An acidic protein surface poses a problem for a binder: its carboxylates are comfortable in water, and any that become covered need new polar partners. The site considered here, on a P-II family nitrogen regulator, set aspartates and glutamates along helices beside an isoleucine, a serine and an alanine. The binder was a nanobody.

Target sequence: MVKIEAIIRPERVNQVVQALEDIGCKGFHFVNVTGQGQQQGVEVFTGRGATTTSRSSLPKTLLVTVVKDDQKDSVVEAIIESARSGNIGDGKIFVSSVGEVIRVRTGDRNEDAL

Starting nanobody: EVQLLESGGGEVQPGGSLRLSCAASGFTVSDYVMSWYRQAPGKQREWVSVIFRRGATAYAESVKGRFTISRDNAKNTLYLQMSSLRAEDTAVYYCAKSETFSLHRGVDYWGQGTLVTVKP

Computed backbone of the complex, before any changes:
Amino acid sequence: MVKIEAIIRPERVNQVVQALEDIGCKGFHFVNVTGQGQQQGVEVFTGRGATTTSRSSLPKTLLVTVVKDDQKDSVVEAIIESARSGNIGDGKIFVSSVGEVIRVRTGDRNEDAL
Amino acid sequence: EVQLLESGGGEVQPGGSLRLSCAASGFTVSDYVMSWYRQAPGKQREWVSVIFRRGATAYAESVKGRFTISRDNAKNTLYLQMSSLRAEDTAVYYCAKSETFSLHRGVDYWGQGTLVTVKP
């Protein structure tokens, strides 16, 4: 079992959700987050010792789903195809192993909880 | 000009196997999302399988474990290997080309279809 965490553009969330549902990915959640990228702003020092900085921090969406091992590649591709614009800031996908999944309502475990 | 030409359909006994082919021209199959759909007599066209640009695959629940989508980039051809065929698999099978995968948005191009009949 794997956990897939995708940092994506907020405006792409609806089409990502649709793509996941279309391939049968039933369970996921998402949270609004703030992404910090490479800063292109320049620190400017005034004669008073104060500094100003320009920061690039952008709203992003973190989408999380846990899937069977044999679903990993199709879920990753579905997210890539629906989320990317081709521009800097399209985000990243993190894949990690999950040792155990437990459904709160029933106590079902692992693949039975998915 | 984009063209999709399906072949390999025919009559088969239950439990039998067939391989469908879709010869593509006017584009490279690995540059797009490629899918198989089917339409049984009197029913709506339904999704069967997809292969994404990077080669990942997904299947409708009704065919999972029995059908395998693949492609041959050198021949610019999409395939559907069907095994353990059942009467409910009787349909016209269509190859489809899309920029993105969606069951709710239109496919960009359809093939003309190839008929698969699973005899009782």

Every structure and outcome below was computed, and none was measured in a laboratory. Residues are numbered sequentially along each chain, without an antibody numbering scheme.

At the start, the binder's CDR2 loop laid Phe52 against target Glu77, Ala78 and Glu81, paired Arg53 with Glu81 in a salt bridge, and made backbone hydrogen bonds to Glu77 through residues 54 to 56. Binder Ala58 rested on target Ile23, while Phe101, Leu103 and His104 of CDR3 gathered around target Asp22. Each step mutated the best design so far, called the baseline.

In step 1, Ala56Arg appeared to impair predicted binding severely. The CDR2 alanine had fitted against target Asp73, Ser74 and Glu77, whereas the variant could not be placed reliably on the target. Arginine would seem to suit such acidic neighbors, so the result suggested that room mattered more than charge here.

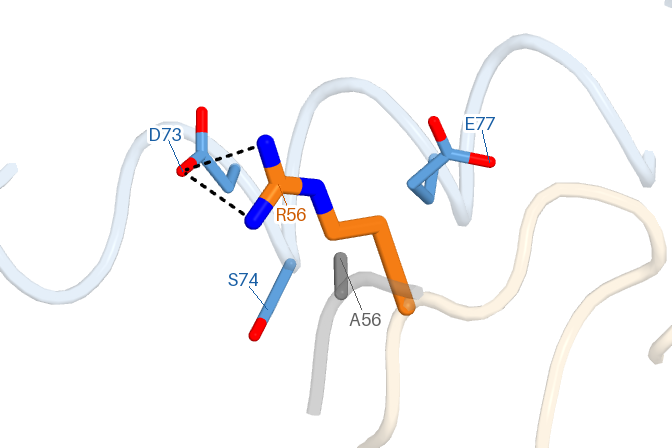
Ala56Arg beside target Asp73, Ser74 and Glu77, with the old side chain in gray, the new one in orange and target residues in blue. In every panel, a dashed line is a polar contact in that particular model; the discussion ignores those that don't recur across predictions.

For the Phe52Gln variant of step 2, binding was expected to be much weaker than the baseline's. The phenyl ring had covered target Ala78 and lain against Glu77 and Glu81, and no dependable binding mode emerged without it. Glutamates have nonpolar methylene groups behind their charged tips, which a flat ring probably covered better than a flexible amide could.

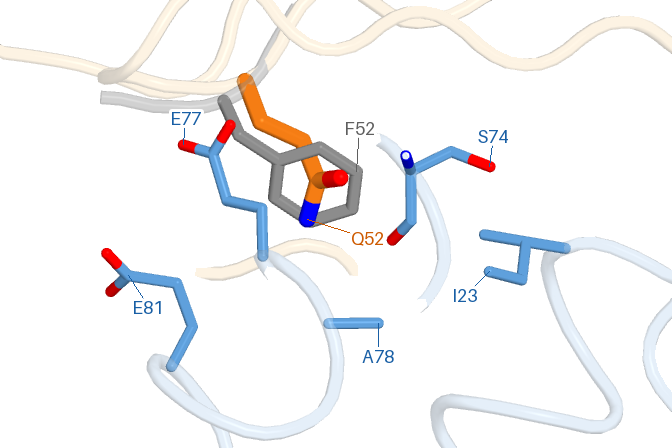
Phe52Gln with target Ile23, Ser74, Glu77, Ala78 and Glu81.

Bearing Leu103Phe in step 3, the binder was predicted to bind less strongly. The new CDR3 ring still touched target Asp22, but the backbone hydrogen bond to that residue disappeared, as did the hydrogen bond from binder His104. A new contact between binder Val33 and target Glu81 apparently did not compensate. The larger side chain may have shifted the loop away from its polar partner.

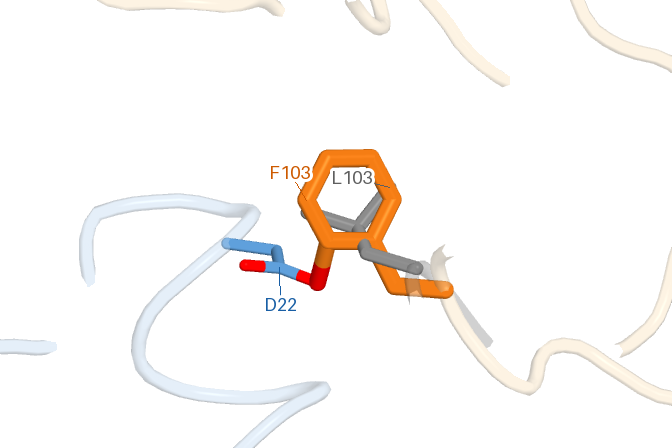
Leu103Phe beside target Asp22, with the old binder superimposed on the new pose.

According to the predictions, Phe52Leu in step 4 likely diminished binding. The ring's contacts with target Glu77, Ala78 and Glu81 gave way to an uncertain placement. The penalty was smaller than with glutamine, suggesting that a nonpolar side chain supplied part of what the ring had offered.

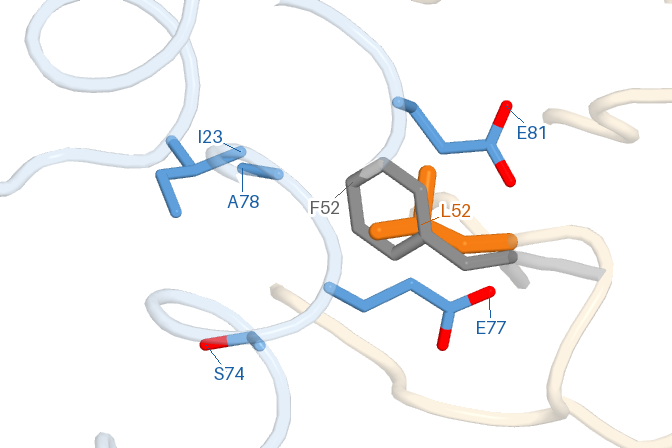
Phe52Leu among target Ile23, Ser74, Glu77, Ala78 and Glu81.

The computed effect of Phe52Leu + Arg53Thr, in step 5, was strongly unfavorable. The pair removed both the aromatic ring and the cation that had bridged to target Glu81, and no convincing complex remained. Because this fared worse than Phe52Leu alone, losing the salt bridge probably added to the damage.

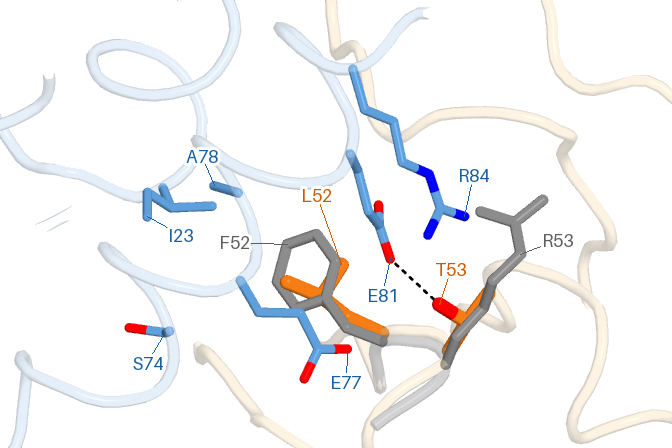
Phe52Leu + Arg53Thr with target Ile23, Ser74, Glu77, Ala78, Glu81 and Arg84.

Step 6 introduced Phe52His + Leu103Gln, and predicted binding deteriorated sharply. Two nonpolar side chains became polar, one formerly over target Ala78 and its flanking glutamates, the other against target Asp22. The binder's position became uncertain, and the loss could not be divided between the mutations.

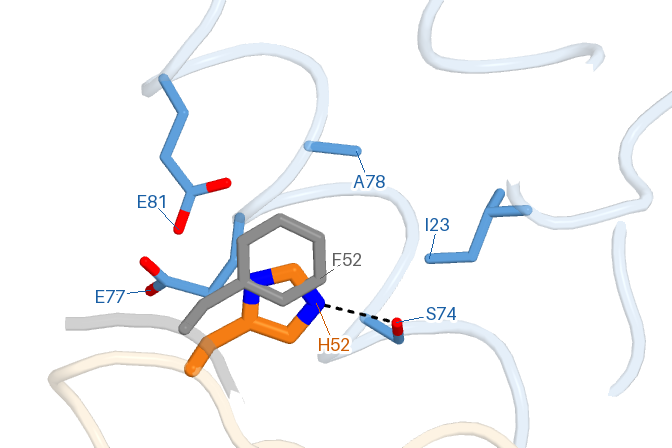
Phe52His near target Ile23, Ser74, Glu77, Ala78 and Glu81.

In step 7, Ala56Glu appeared to weaken modelled binding greatly. Where a methyl group had nestled against target Asp73, Ser74 and Glu77, there was now a longer, acidic side chain, and the variant lacked a reliable pose. Repulsion may have contributed, but since arginine had also fared badly, size was the simpler explanation.

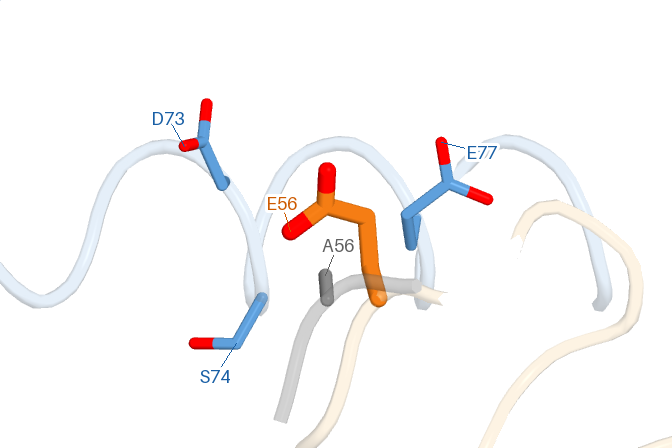
Ala56Glu beside target Asp73, Ser74 and Glu77.

For Arg54Leu + Arg105Lys, in step 8, binding was expected to be stronger than the baseline's. In CDR2, Leu54 preserved the packing and backbone hydrogen bond with target Glu77 while removing a positive charge near target Arg84. In CDR3, Arg105 had only grazed target Gln15, and lysine made no persistent contact. Relief of repulsion at position 54 was a plausible cause, since even an acidic site can have a basic edge, but neither mutation was tested alone. Both entered the baseline.

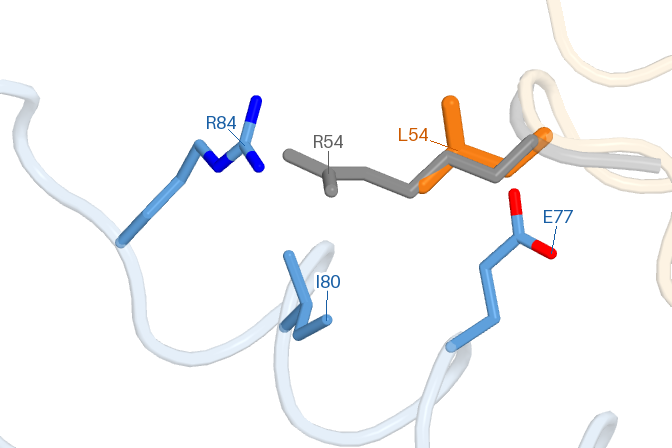
Arg54Leu with target Glu77, Ile80 and Arg84.

With Phe52Tyr in step 9, the binder was predicted to bind more strongly. Tyrosine kept the ring's contacts with target Glu77, Ala78 and Glu81 and also reached Ser74. Elsewhere, binder Val33 and Arg53 settled against target Glu81, and framework Trp47 met target Ile23, while binder Phe101 left target Asp22 and Ile23, and binder His104 stopped packing against target Gln18. A ring with a polar tip seemed well suited to this partly polar surface, although no hydrogen bond from the hydroxyl was identified. Tyr52 was carried forward.

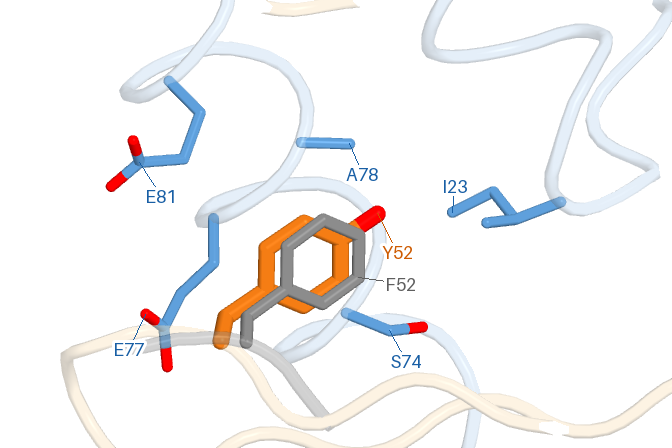
Phe52Tyr with target Ile23, Ser74, Glu77, Ala78 and Glu81.

By the calculations, Tyr52Met in step 10 likely diminished binding a great deal. Methionine still touched target Ser74 and Glu77 but lost Ala78 and Glu81, and the surrounding contact changes of the previous step were reversed. A slender, flexible chain apparently could not span the helix as the ring had.

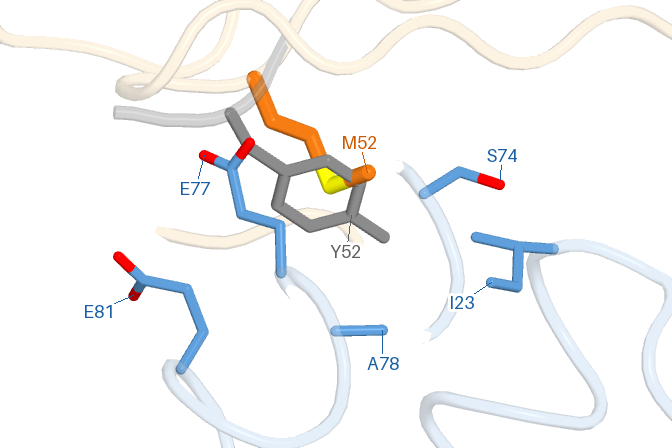
Tyr52Met among target Ile23, Ser74, Glu77, Ala78 and Glu81.

Arg53Trp + Phe101Arg, in step 11, had a strongly unfavorable predicted effect. Binder Arg53 had both packed against and formed a salt bridge with target Glu81, while binder Phe101 had by then lain against target Gln15, Gln18 and Ser82. The variant had no trustworthy placement. A new arginine in CDR3 did not appear to replace the one removed from CDR2, though either mutation could have caused the loss.

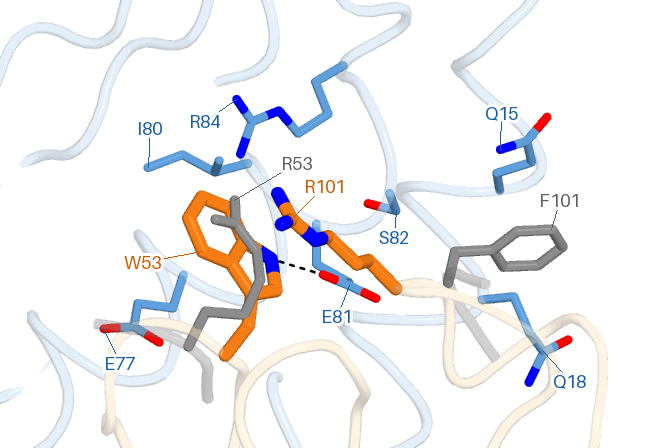
Arg53Trp + Phe101Arg with target Gln15, Gln18, Glu77, Ile80, Glu81, Ser82 and Arg84.

In step 12, Ala56Met appeared to impair computed binding severely. Alanine's close fit against target Asp73, Ser74 and Glu77 was replaced by a poorly defined complex. Positive, negative and neutral side chains had now all been costly here, which pointed to their shared bulk as the cause.

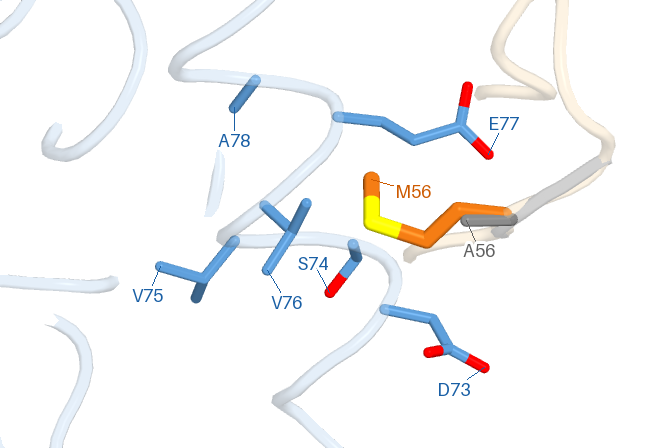
Ala56Met, with the variant superimposed on the earlier design's pose, beside target Asp73 through Ala78.

For the Leu103Ile variant of step 13, binding was expected to be weaker than the baseline's. Isoleucine retained both the packing and the backbone hydrogen bond with target Asp22. Binder Phe101 exchanged target Gln15 for Ile23, binder Val33 lost target Glu81, and binder Arg53 was no longer close to target Arg84. These mixed changes did not clearly explain the result.

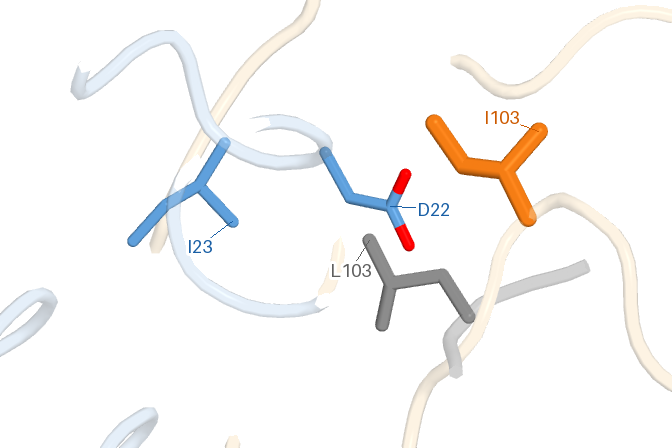
Leu103Ile beside target Asp22 and Ile23.

Carrying Tyr52Asn in step 14, the binder was predicted to bind far less strongly. Tyrosine had stretched from target Ser74 to Glu81, and with asparagine no credible pose was found. As with glutamine earlier, a polar amide seemed a poor substitute for a broad aromatic face.

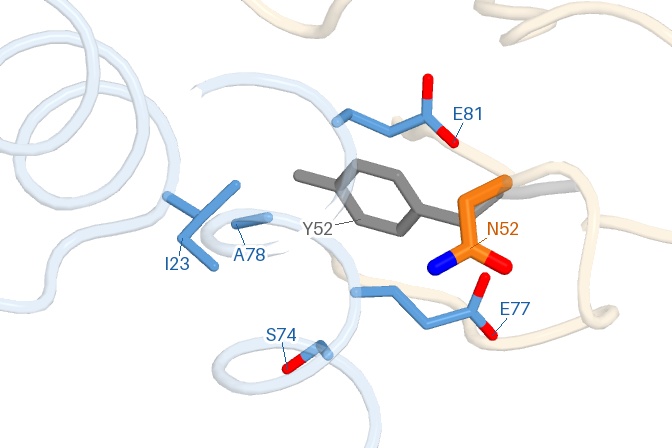
Tyr52Asn, with the variant overlaid on the earlier design's pose, near target Ile23, Ser74, Glu77, Ala78 and Glu81.

According to the predictions, Ala56Gly in step 15 likely enhanced binding. Glycine gave up alanine's packing against target Asp73, Ser74 and Glu77 but kept the backbone hydrogen bond to Glu77. Binder Thr57 gained a backbone hydrogen bond to target Ser74, and binder Thr100 and Phe101 came against target Glu81 and Asp22, respectively. Binder Val33 and Arg53 ceased packing against Glu81, and Arg53 no longer lay near target Arg84. Removing even a methyl group may have let the loop sit closer to the helix, or glycine may have allowed a more suitable backbone conformation. Gly56 joined the baseline.

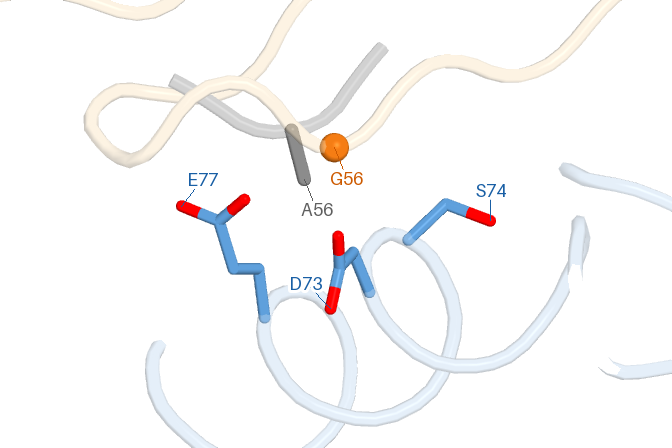
Ala56Gly beside target Asp73, Ser74 and Glu77.

The modelled effect of Ala58Lys, in step 16, was strongly unfavorable. This CDR2 alanine had rested on target Ile23, and the lysine variant could not be positioned with confidence. A long, charged side chain was probably ill matched to a close nonpolar contact.

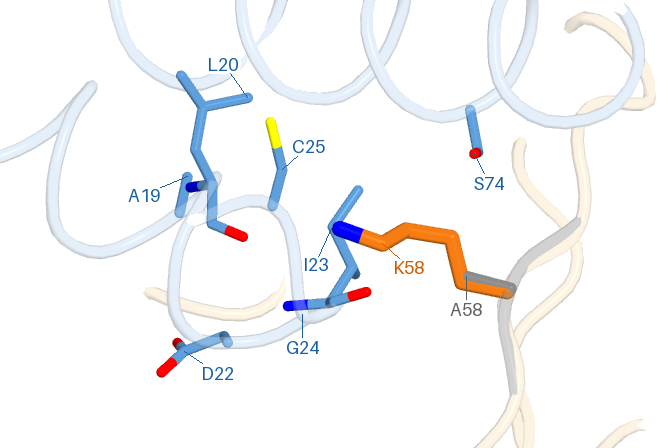
Ala58Lys, with the variant overlaid on the earlier design's pose, near target Ala19, Leu20, Asp22, Ile23, Gly24, Cys25 and Ser74.

Step 17 introduced Ala58Pro, and predicted binding deteriorated greatly. Proline kept the contact with target Ile23 and added one with Ser74, but binder Tyr52 lost Ser74, and binder Arg53 lost a backbone hydrogen bond that it had been making to target Glu77. Proline restricts the backbone and lacks an amide hydrogen, so it may have distorted CDR2 at the expense of its neighbors.

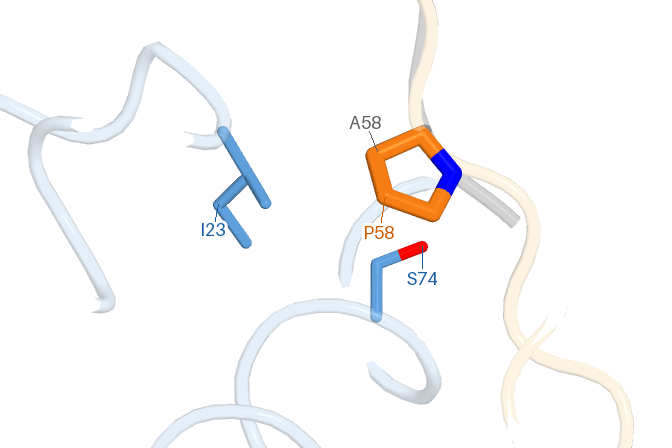
Ala58Pro with target Ile23 and Ser74.

In step 18, Leu54Trp appeared to weaken predicted binding severely. Leucine had lain against target Glu77 and made a backbone hydrogen bond to it, whereas tryptophan left the binding mode unresolved. Since both arginine and leucine had been accommodated, the wide, rigid indole was perhaps too awkward for this part of the loop.

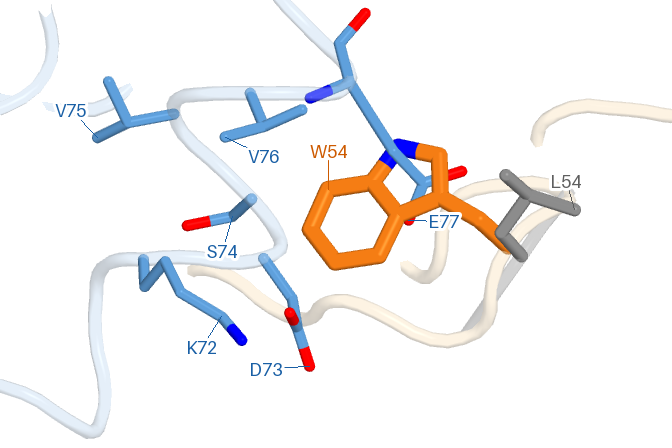
Leu54Trp, with the variant superimposed on the earlier design's pose, beside target Lys72 through Glu77.

For Tyr52Glu + Leu103Pro, in step 19, binding was expected to be much weaker than the baseline's. One mutation put a carboxylate where the ring had met target Glu77 and Glu81, and the other put proline where the binder had made a backbone hydrogen bond to target Asp22. No reliable complex emerged. Charge repulsion, lost packing and a constrained CDR3 were all plausible causes, but they could not be separated.

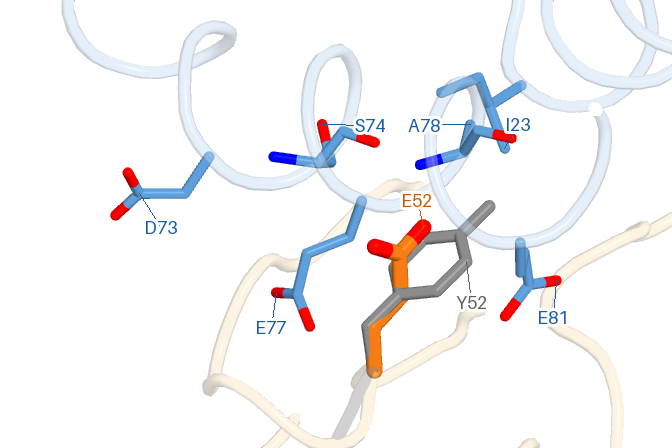
Tyr52Glu, with the variant overlaid on the earlier design's pose, near target Ile23, Asp73, Ser74, Glu77, Ala78 and Glu81.

The best design overall was the baseline established in step 15, Phe52Tyr + Arg54Leu + Ala56Gly + Arg105Lys. It was predicted to bind far better than the starting nanobody, and its interface was modelled with confidence.

Final nanobody: EVQLLESGGGEVQPGGSLRLSCAASGFTVSDYVMSWYRQAPGKQREWVSVIYRLGGTAYAESVKGRFTISRDNAKNTLYLQMSSLRAEDTAVYYCAKSETFSLHKGVDYWGQGTLVTVKP

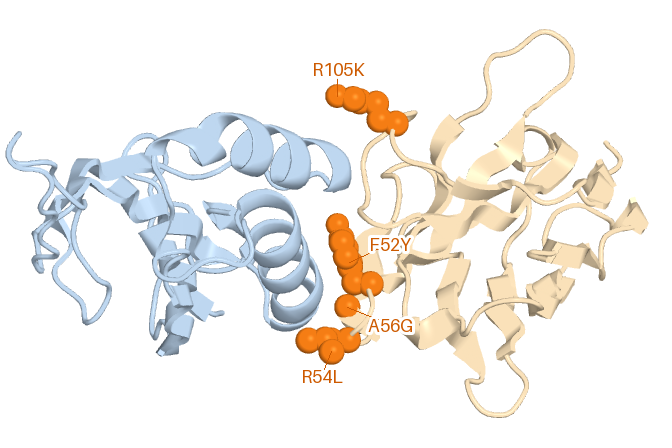
The whole final complex, with the target in pale blue, the binder in pale orange and the side chains that differ from the start as orange spheres.

For this target, the predictions favored a CDR2 loop fitted closely to the helix, with binder residues 53 to 56 making backbone hydrogen bonds to target Glu77 and binder Thr57 making one to target Ser74. They favored an aromatic ring at binder position 52, tyrosine above phenylalanine, along with glycine at 56 and a small alanine at 58, which shared target Ile23 with framework Trp47. Positive charge seemed useful where it had a partner, as binder Arg53 had in target Glu81, while neutral leucine suited position 54, where arginine had lain near target Arg84; both inferences rested on paired mutations. In CDR3, leucine was preferred to isoleucine or phenylalanine at 103, against target Asp22, and binder Thr100 and Phe101 completed the interface across target Glu81, Asp22 and Ile23. The changes to avoid, according to the predictions, were a nonaromatic residue at 52, tryptophan at 54, a long side chain of any charge at 56, and lysine or proline at 58.